# Designing a minibinder against a Lachnospira SseB family protein

The starting design was a 92-residue minibinder that laid a helix, an extended loop and several strands against an SseB family protein from Lachnospira.

Target sequence: MSGNKEQIDVSLIGNDKIEEAIVNIQKEPTEENLVRALSIVRHRMNDKGQLIIAVEPPLPDGKLNLKVIKTEDGQMWWIAYTSFDEELKGADNIKSTFLTDIDKLLNSALQVDEISGIIINPWNKTLMIDKELIKIIIGKE

Starting binder sequence: QSRQGILRRNLRRLRRFVKMLENGNKRPRDDDDDDDPDVIRVVEVDATVTLDLYKVKEFNARRRYRDDDGDLVEIDIDVDDGELDVEVRRYR

Backbone model:
């Protein structure tokens, strides 16, 4: 038995809807298609959907090291993935991969001052969600 | 800041990032100065930020893997109401 896609795919089922919405933005980058993608993320969140995060196991003192991308404008983005296939595009071997609830990821991202938001699928079907969009998704506007 | 302004800023940022992916994240070493100003570049991909799990209200993360001895290992991280619980379970 392995920790591959078969064992964890139940909570990731339905994330293809997020990927489809992202592809639609890439084909037609409109505010309407962005809103549609945010609504799909919210639906996945409310349906207890999960995303993959690449983190190291927590240290004994409760510190968790988040993998982020830093862009040249100085912004840092907490990395998440909709699927193993997306994660593998950035790494040859995945050693510390965790599943997390979308609602908890979004809420905790608001508490991390160092990041600008989350980035879903940084290597292909990408969606960047800054903290203001996070607030819109979770309804704290 | 208006909702439409938030949407426009995020959409513009996303378009710049996607252009970077299409261009293969070319670095500024290009002698012809033709870095597209509408492209945002990734400067670090292995960076980390530390989250103090004792300071978050809620968080969970779960990993399952098979270790070198063939045992199934489950790691569950749960933060609920300010309490951190990390469980490691091992099955032969």
């Amino acid at each position: 038995m392995s920790g591959n896609k078969e064992q964890i795919d139940v909570s990731l089922i339905g994330n293809d809807k997020i990927e489809e919405a992202i592809v639609n933005i890439q084909k037609e980058p409109t505010e309407e298609n962005l809103v549609r993608a945010l609504s799909i993320v919210r639906h996945r969140m409310n349906d207890k959907g999960q995303l993959i995060i690449a983190v190291e196991p927590p240290l004994p003192d409760g510190k968790l090291n988040l993998k982020v991308i830093k862009t040249e404008d100085g912004q840092m983005w907490w990395i998440a993935y909709t699927s193993f296939d997306e994660e593998l595009k950035g790494a040859d071997n995945i050693k510390s991969t965790f599943l997390t609830d979308i609602d908890k990821l979004l809420n905790s991202a608001l508490q991390v001052d160092e990041i600008s938001g989350i980035i879903i699928n940084p290597w292909n079907k990408t969606l960047m969600i800054d903290k203001e969009l996070i607030k819109i998704i979770i309804g704290k506007e | 800041q208006s909702r439409q302004g938030i949407l426009r800023r995020n959409l513009r940022r996303l378009r710049r990032f996607v252009k970077m992916l299409e261009n293969g994240n070319k670095r500024p070493r290009d002698d012809d100065d033709d870095d597209d100003p509408d492209v945002i570049r990734v400067v670090e991909v292995d960076a980390t930020v530390t989250l103090d799990l004792y300071k978050v209200k809620e968080f969970n993360a779960r990993r399952r893997y098979r270790d070198d001895d063939g045992d199934l290992v489950e790691i569950d991280i749960d933060v609920d109401d300010g309490e951190l619980d990390v469980e490691v379970r091992r099955y032969r």

Helix 1 lay across target residues 29–35 and 119–136, mixing hydrophobic packing with salt bridges to target E31 and D130. Binder residues 41–53 ran alongside target residues 62–72, paired through backbone hydrogen bonds, while strand 2 met target residues 96–104.

All structures and binding outcomes here are predictions, with no experimental affinity measurements behind them. Each variant was built on, and compared with, the reference, meaning the best design up to that point. Residues belong to the binder unless labelled as the target's.

## Helix 1 and outlying contacts

R3V+R15G+Y54R was predicted to leave the binder about as potent as the reference. In the helix, V3 only grazed target I136, and G15 gave up the arginine's contact with target P29. In the loop after strand 1, R54 exchanged packing against target D61 and G62 for a hydrogen bond to the backbone of that aspartate. These contacts may have been minor, or the changes may have offset one another. The starting design remained the reference.

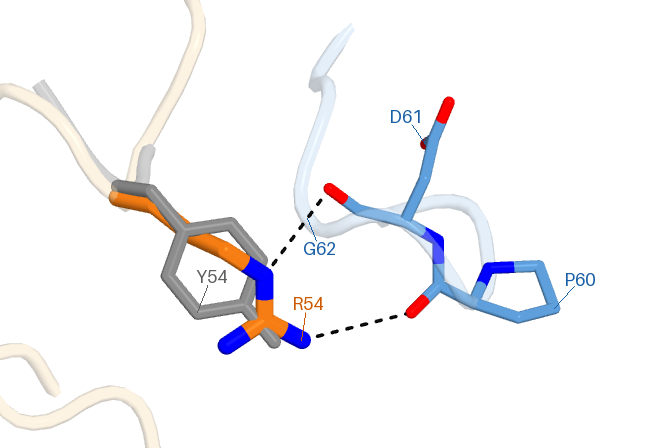
Y54R beside target P60, D61 and G62, with the old side chain in gray, the new one in orange and target residues in blue. These views use one predicted model apiece and draw its polar contacts as dashes; some don't hold up in repeat predictions, and the text doesn't count them.

The L14N variant was expected to bind about as tightly as the reference and was not kept. The helix leucine had packed against target T126 and L127. Asparagine touched target L127 and M128 and hydrogen-bonded to the latter's backbone, so a polar bond plausibly compensated for the lost hydrophobic surface.

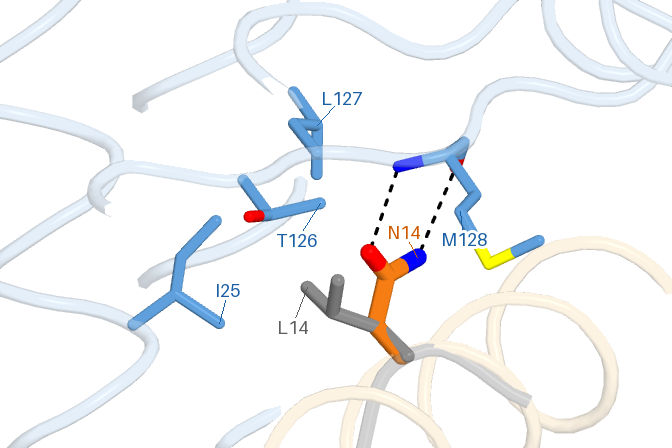
L14N with target I25, T126, L127 and M128.

In the model, L53I+L72V+I77V weakened the interface, and it was discarded. I53 preserved the loop's contacts with target G62 and L64, and position 72 in strand 3 had no stable target contact with either side chain. Shortening I77 in that strand removed packing against target P58 and F98, a possible cause that was not tested alone.

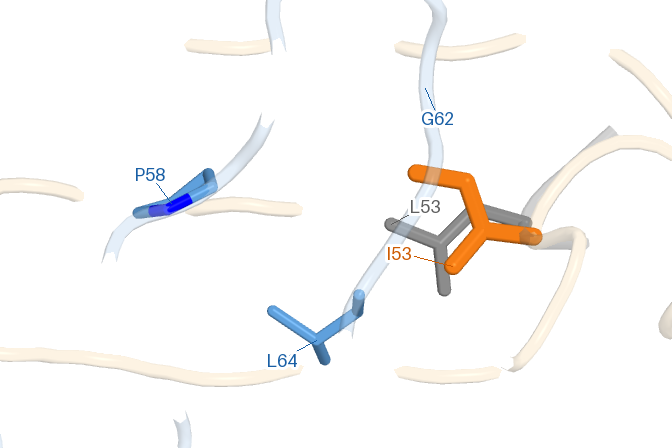
L53I with target P58, G62 and L64.

For predicted binding, R8Y+F17L+R62T was strongly detrimental and was dropped. Y8 could not replace the helix's salt bridge from R8 to target E31. F17 had filled a largely hydrophobic patch formed by target I119, P122, T126 and M128, whereas leucine reached only the last two. T62 retained strand 2's backbone bond to target L99. The helix losses, which included N10's bond to the backbone of target D130, seemed the likelier explanation.

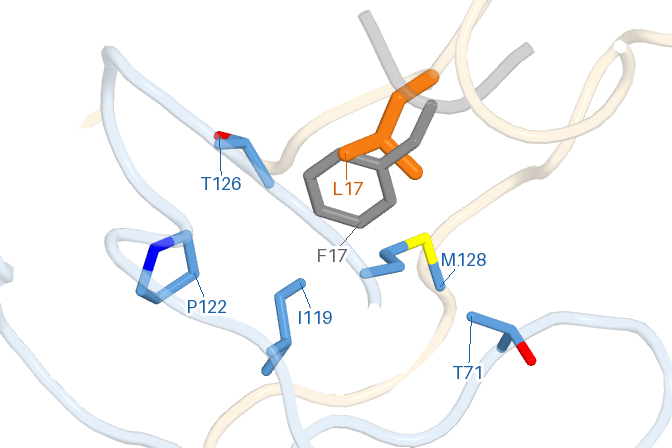
F17L with target T71, I119, P122, T126 and M128.

F17A+T48V+R63M was predicted to make the binder far less potent and was rejected. Of the phenylalanine's partners, alanine kept only target M128. V48 in strand 1 packed more closely against target residues 65–67, and M63 in strand 2 matched the arginine's packing on target residues 96–98. Suspicion again fell on the smaller side chain at 17, although other mutations accompanied it both times.

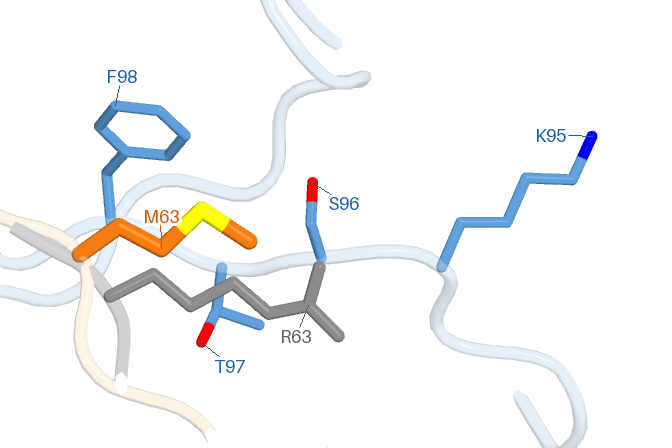
R63M with target K95, S96, T97 and F98.

The L14E variant had about the same modelled affinity as the reference, which stayed in place. Like asparagine, glutamate lost contact with target T126, kept target L127 and hydrogen-bonded to the backbone of target M128. An accessible backbone partner may explain why this helix position tolerated even an acidic residue.

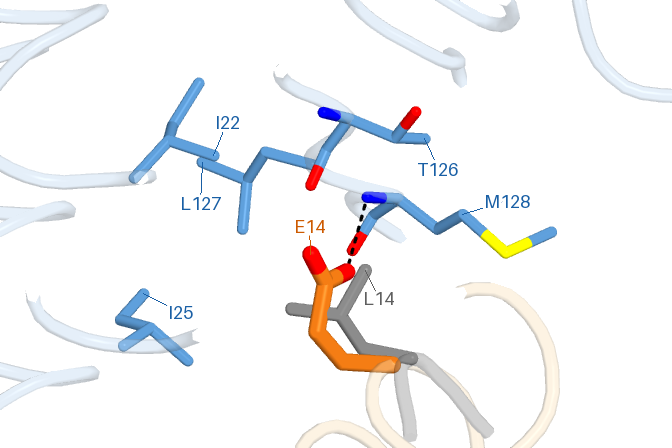
L14E with target I22, I25, T126, L127 and M128.

## Strand 1 and the preceding loop

According to the model, T48S left the interface intact, and it was not adopted. Threonine had only brushed target residues 65–68, and serine made similarly light contact. The missing methyl group had apparently contributed little.

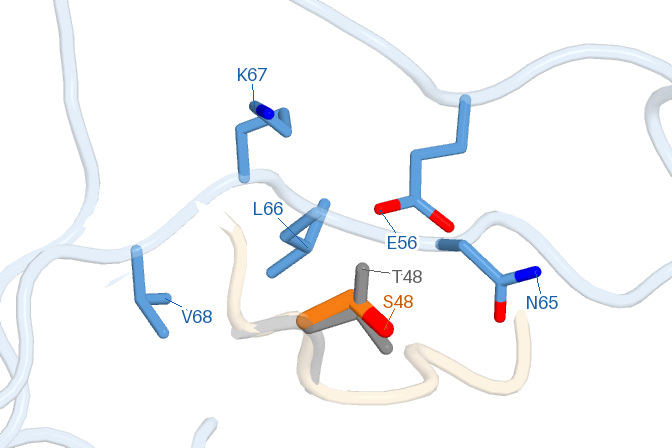
T48S with target E56, N65, L66, K67 and V68.

As far as computed binding went, R13F+L51I+D52G was highly detrimental and was set aside. In the helix, F13 still packed against target W77 and M128 but could not form the salt bridge to target D130. In strand 1, I51 kept the leucine's contacts and added target V112, while G52 lost most of the contact with target K63. Glycine may also have loosened the strand, but the individual contributions were unresolved.

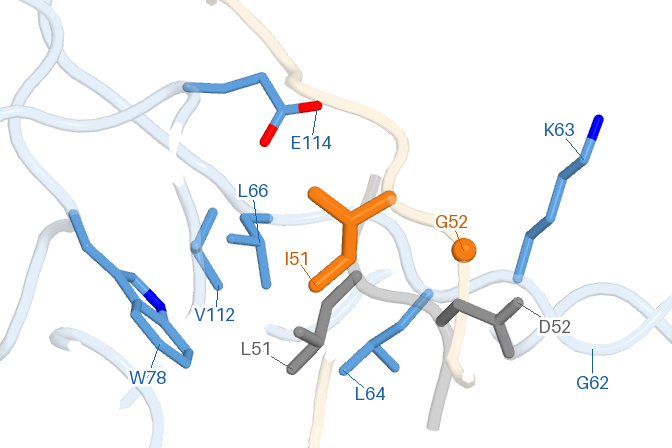
L51I and D52G with target G62, K63, L64, L66, W78 and V112.

E44I+A61E+Y65N was expected to render the binder much less potent and was not retained. In the loop, I44 packed against target W123 but lost the backbone bond to target K70. In strand 2, E61 abandoned the alanine's contact with target F98, a poor partner for a charged group, while position 65 remained without a stable contact. The binder also shifted on the target, so the damage may have reached beyond any single site.

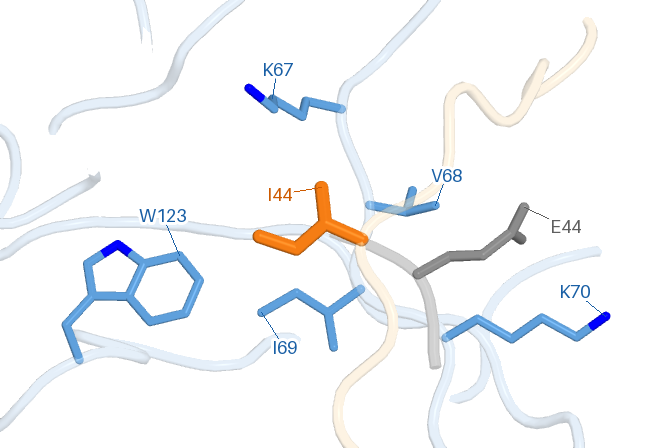
E44I with target K67, V68, I69, K70 and W123.

The I40L+V42I+E44D variant was predicted to bind more tightly and became the new reference. All three mutations lay in the loop. L40 kept its contact with target T71 and added target D73, while the larger I42 reached beyond target I69 to target W123. D44 preserved the backbone bond to target K70. Fuller packing with undisturbed backbone pairing was a reasonable explanation, though no mutation could be credited individually.

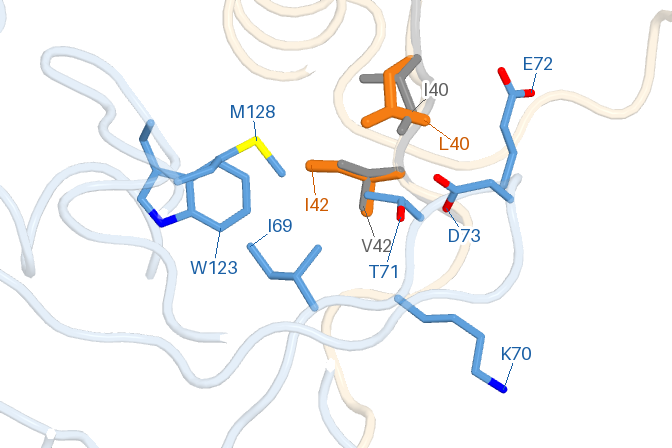
V42I and I40L with target I69, T71, D73 and W123.

Added to this design, A47S strengthened the modelled interface and was carried forward as the reference. Serine made the same backbone bond to target V68 as alanine, so its own contacts did not explain the gain. Just downstream, T48 packed against target N65 and K67, and the backbone of V49 gained a hydrogen bond to target W78. Some contacts were lost, including F59's with that tryptophan, but the strand may have settled into a better overall fit.

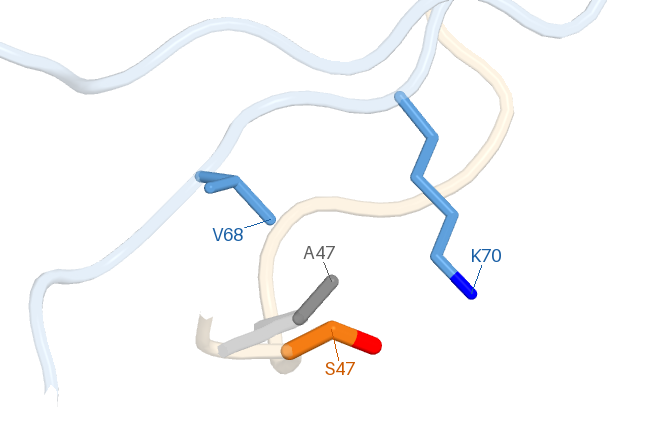
A47S with target V68 and K70.

## Side chains across the helix and strands

For predicted binding, L7W+L14E+L51F was severely detrimental, and the reference stood. In the helix, W7 extended the leucine's contacts to target L38, L133 and I136, and E14 again bonded to the backbone of target M128. In strand 1, F51 added target L64, L66 and V112 to its packing partners. These extra contacts did not explain the decline. Because L14E alone had been tolerated in the starting design, crowding by one or both aromatic residues was a plausible cause.

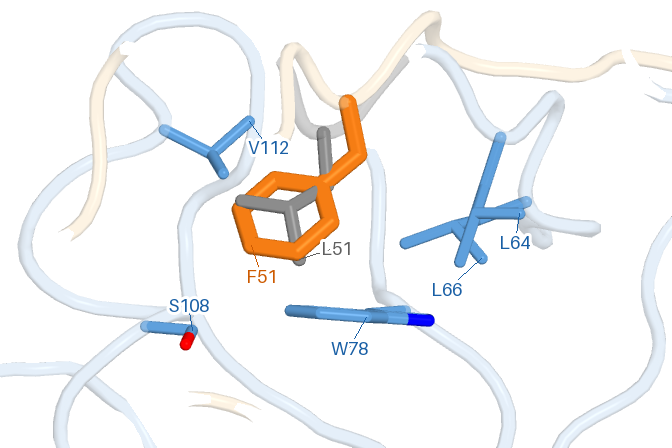
L51F with target L64, L66, W78, S108 and V112.

L14N+K26R+T48S was computed to leave potency essentially unchanged and was not kept. N14 hydrogen-bonded to the backbones of target T126 and M128. In the loop after the helix, R26 reached target W123, where lysine had made no lasting contact. S48 retained only target N65 among the threonine's partners, so gains and losses may have balanced.

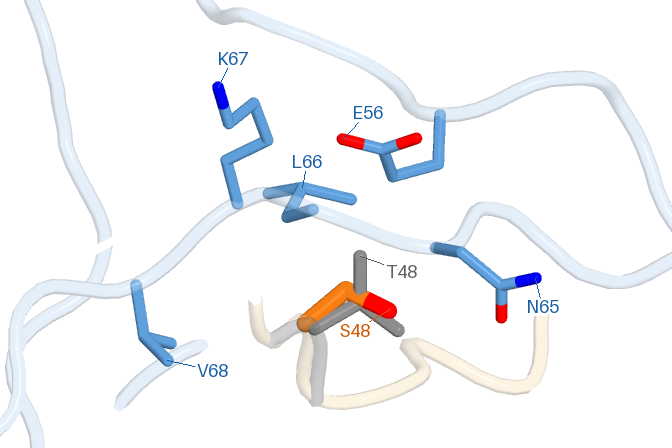
T48S with target E56, N65, L66, K67 and V68.

The F17W variant was predicted to bind about as tightly as the reference and did not replace it. Tryptophan kept all the phenylalanine's partners, added target I69 and hydrogen-bonded to the backbone of target P122. The patch evidently had room for a larger ring, but phenylalanine may already have filled it adequately.

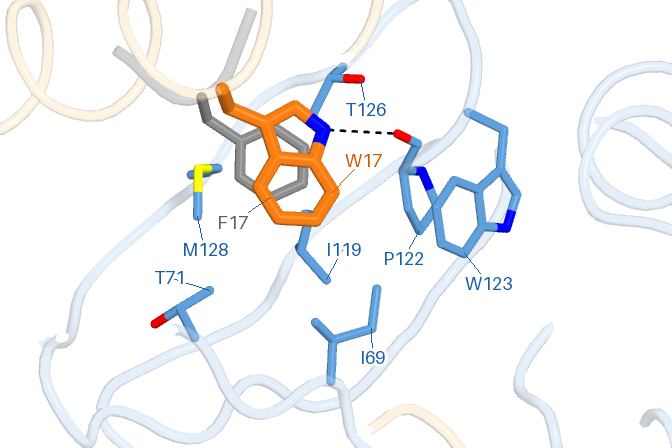
F17W with target I69, T71, I119, P122, T126 and M128.

The model indicated that L7I+V43I+F59L weakened the interface, and it was rejected. I43 reproduced the valine's loop contacts with target residues 70–72. However, I7 in the helix lost target L34, and L59 in strand 2 lost target L64 and S108, keeping only target K104. Reduced packing at either site could have been responsible, as could the loss of V49's bond to target W78.

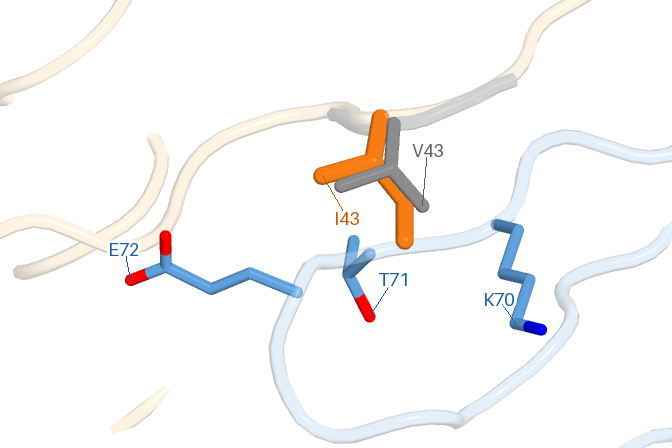
V43I with target K70, T71 and E72.

Tested alone on the current reference, L14N was neutral for predicted binding and was again left out. Asparagine gave up packing against target T126 and bonded to the backbone of target M128, suggesting the same even trade as in the starting design.

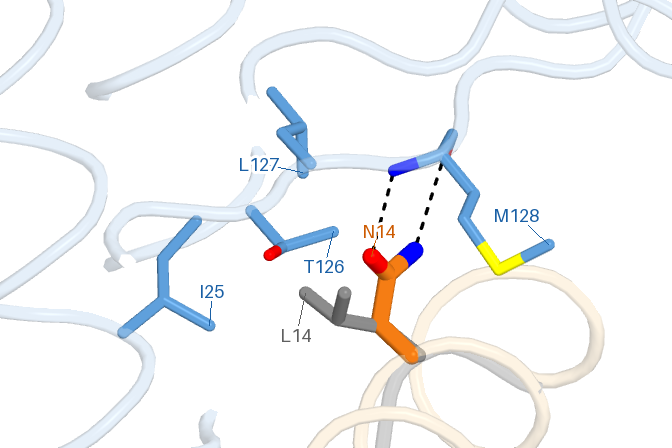
L14N with target I25, T126, L127 and M128.

R13E+I42V+R66Y was expected to leave the binder about equally potent, and the reference was retained. E13 lost the salt bridge to target D130 and the packing against target W77 and M128, and placed its negative charge near target D73. V42 lost target W123, while Y66 in strand 2 merely grazed target S2 and G3. The contacts did not explain this tolerance, which cautioned against treating R13 or I42 as indispensable.

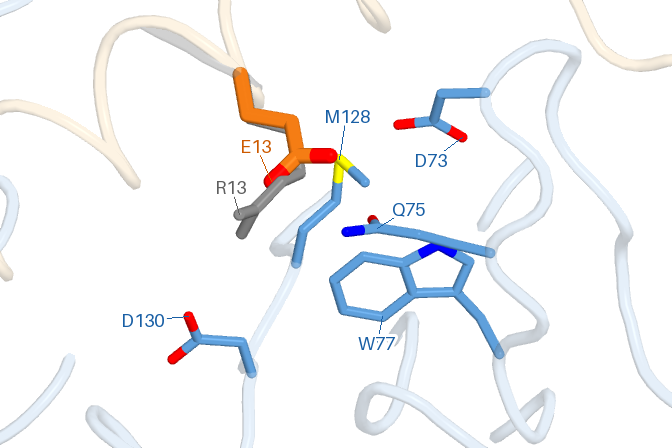
R13E with target D73, Q75, W77, M128 and D130.

## What this target wants from a binder

The best design carried I40L+V42I+E44D+A47S. It was predicted to bind more tightly than the starting design, with a confidently modelled interface.

Final binder sequence: QSRQGILRRNLRRLRRFVKMLENGNKRPRDDDDDDDPDVLRIVDVDSTVTLDLYKVKEFNARRRYRDDDGDLVEIDIDVDDGELDVEVRRYR

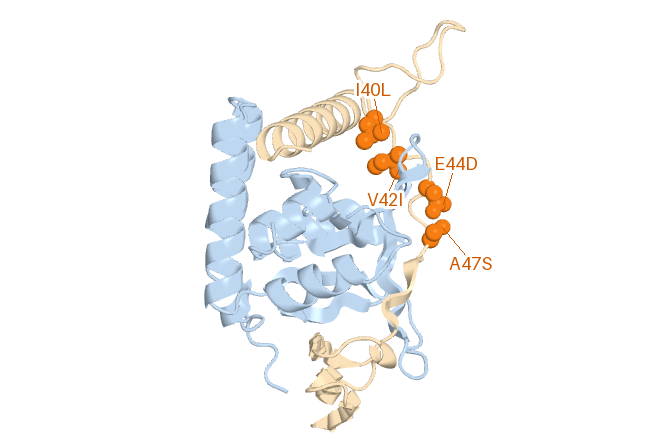
The final complex, with the target in pale blue, the binder in pale orange and the side chains that differ from the start as orange spheres.

The predictions favored continuous backbone pairing along target residues 62–72, supported by modest changes in the loop: aliphatic residues at 40 and 42 together with aspartate at 44, and serine at 47. They also favored an aromatic residue at 17, either phenylalanine or tryptophan, against target I119, P122, T126 and M128. Position 14 accepted leucine or a polar side chain able to reach the target backbone, and position 48 accepted threonine or serine.

Evidence from combined mutations, which was less certain, favored keeping leucine at 7 and 51, R8 opposite target E31, F59 against target L64, and nonpolar A61 and I77 against target F98. The changes to avoid, on the same evidence, were shrinking residues 17, 59 or 77, placing bulky rings at 7 and 51 together, introducing glycine at 52 or a charge at 61, and disturbing the backbone bond to target K70.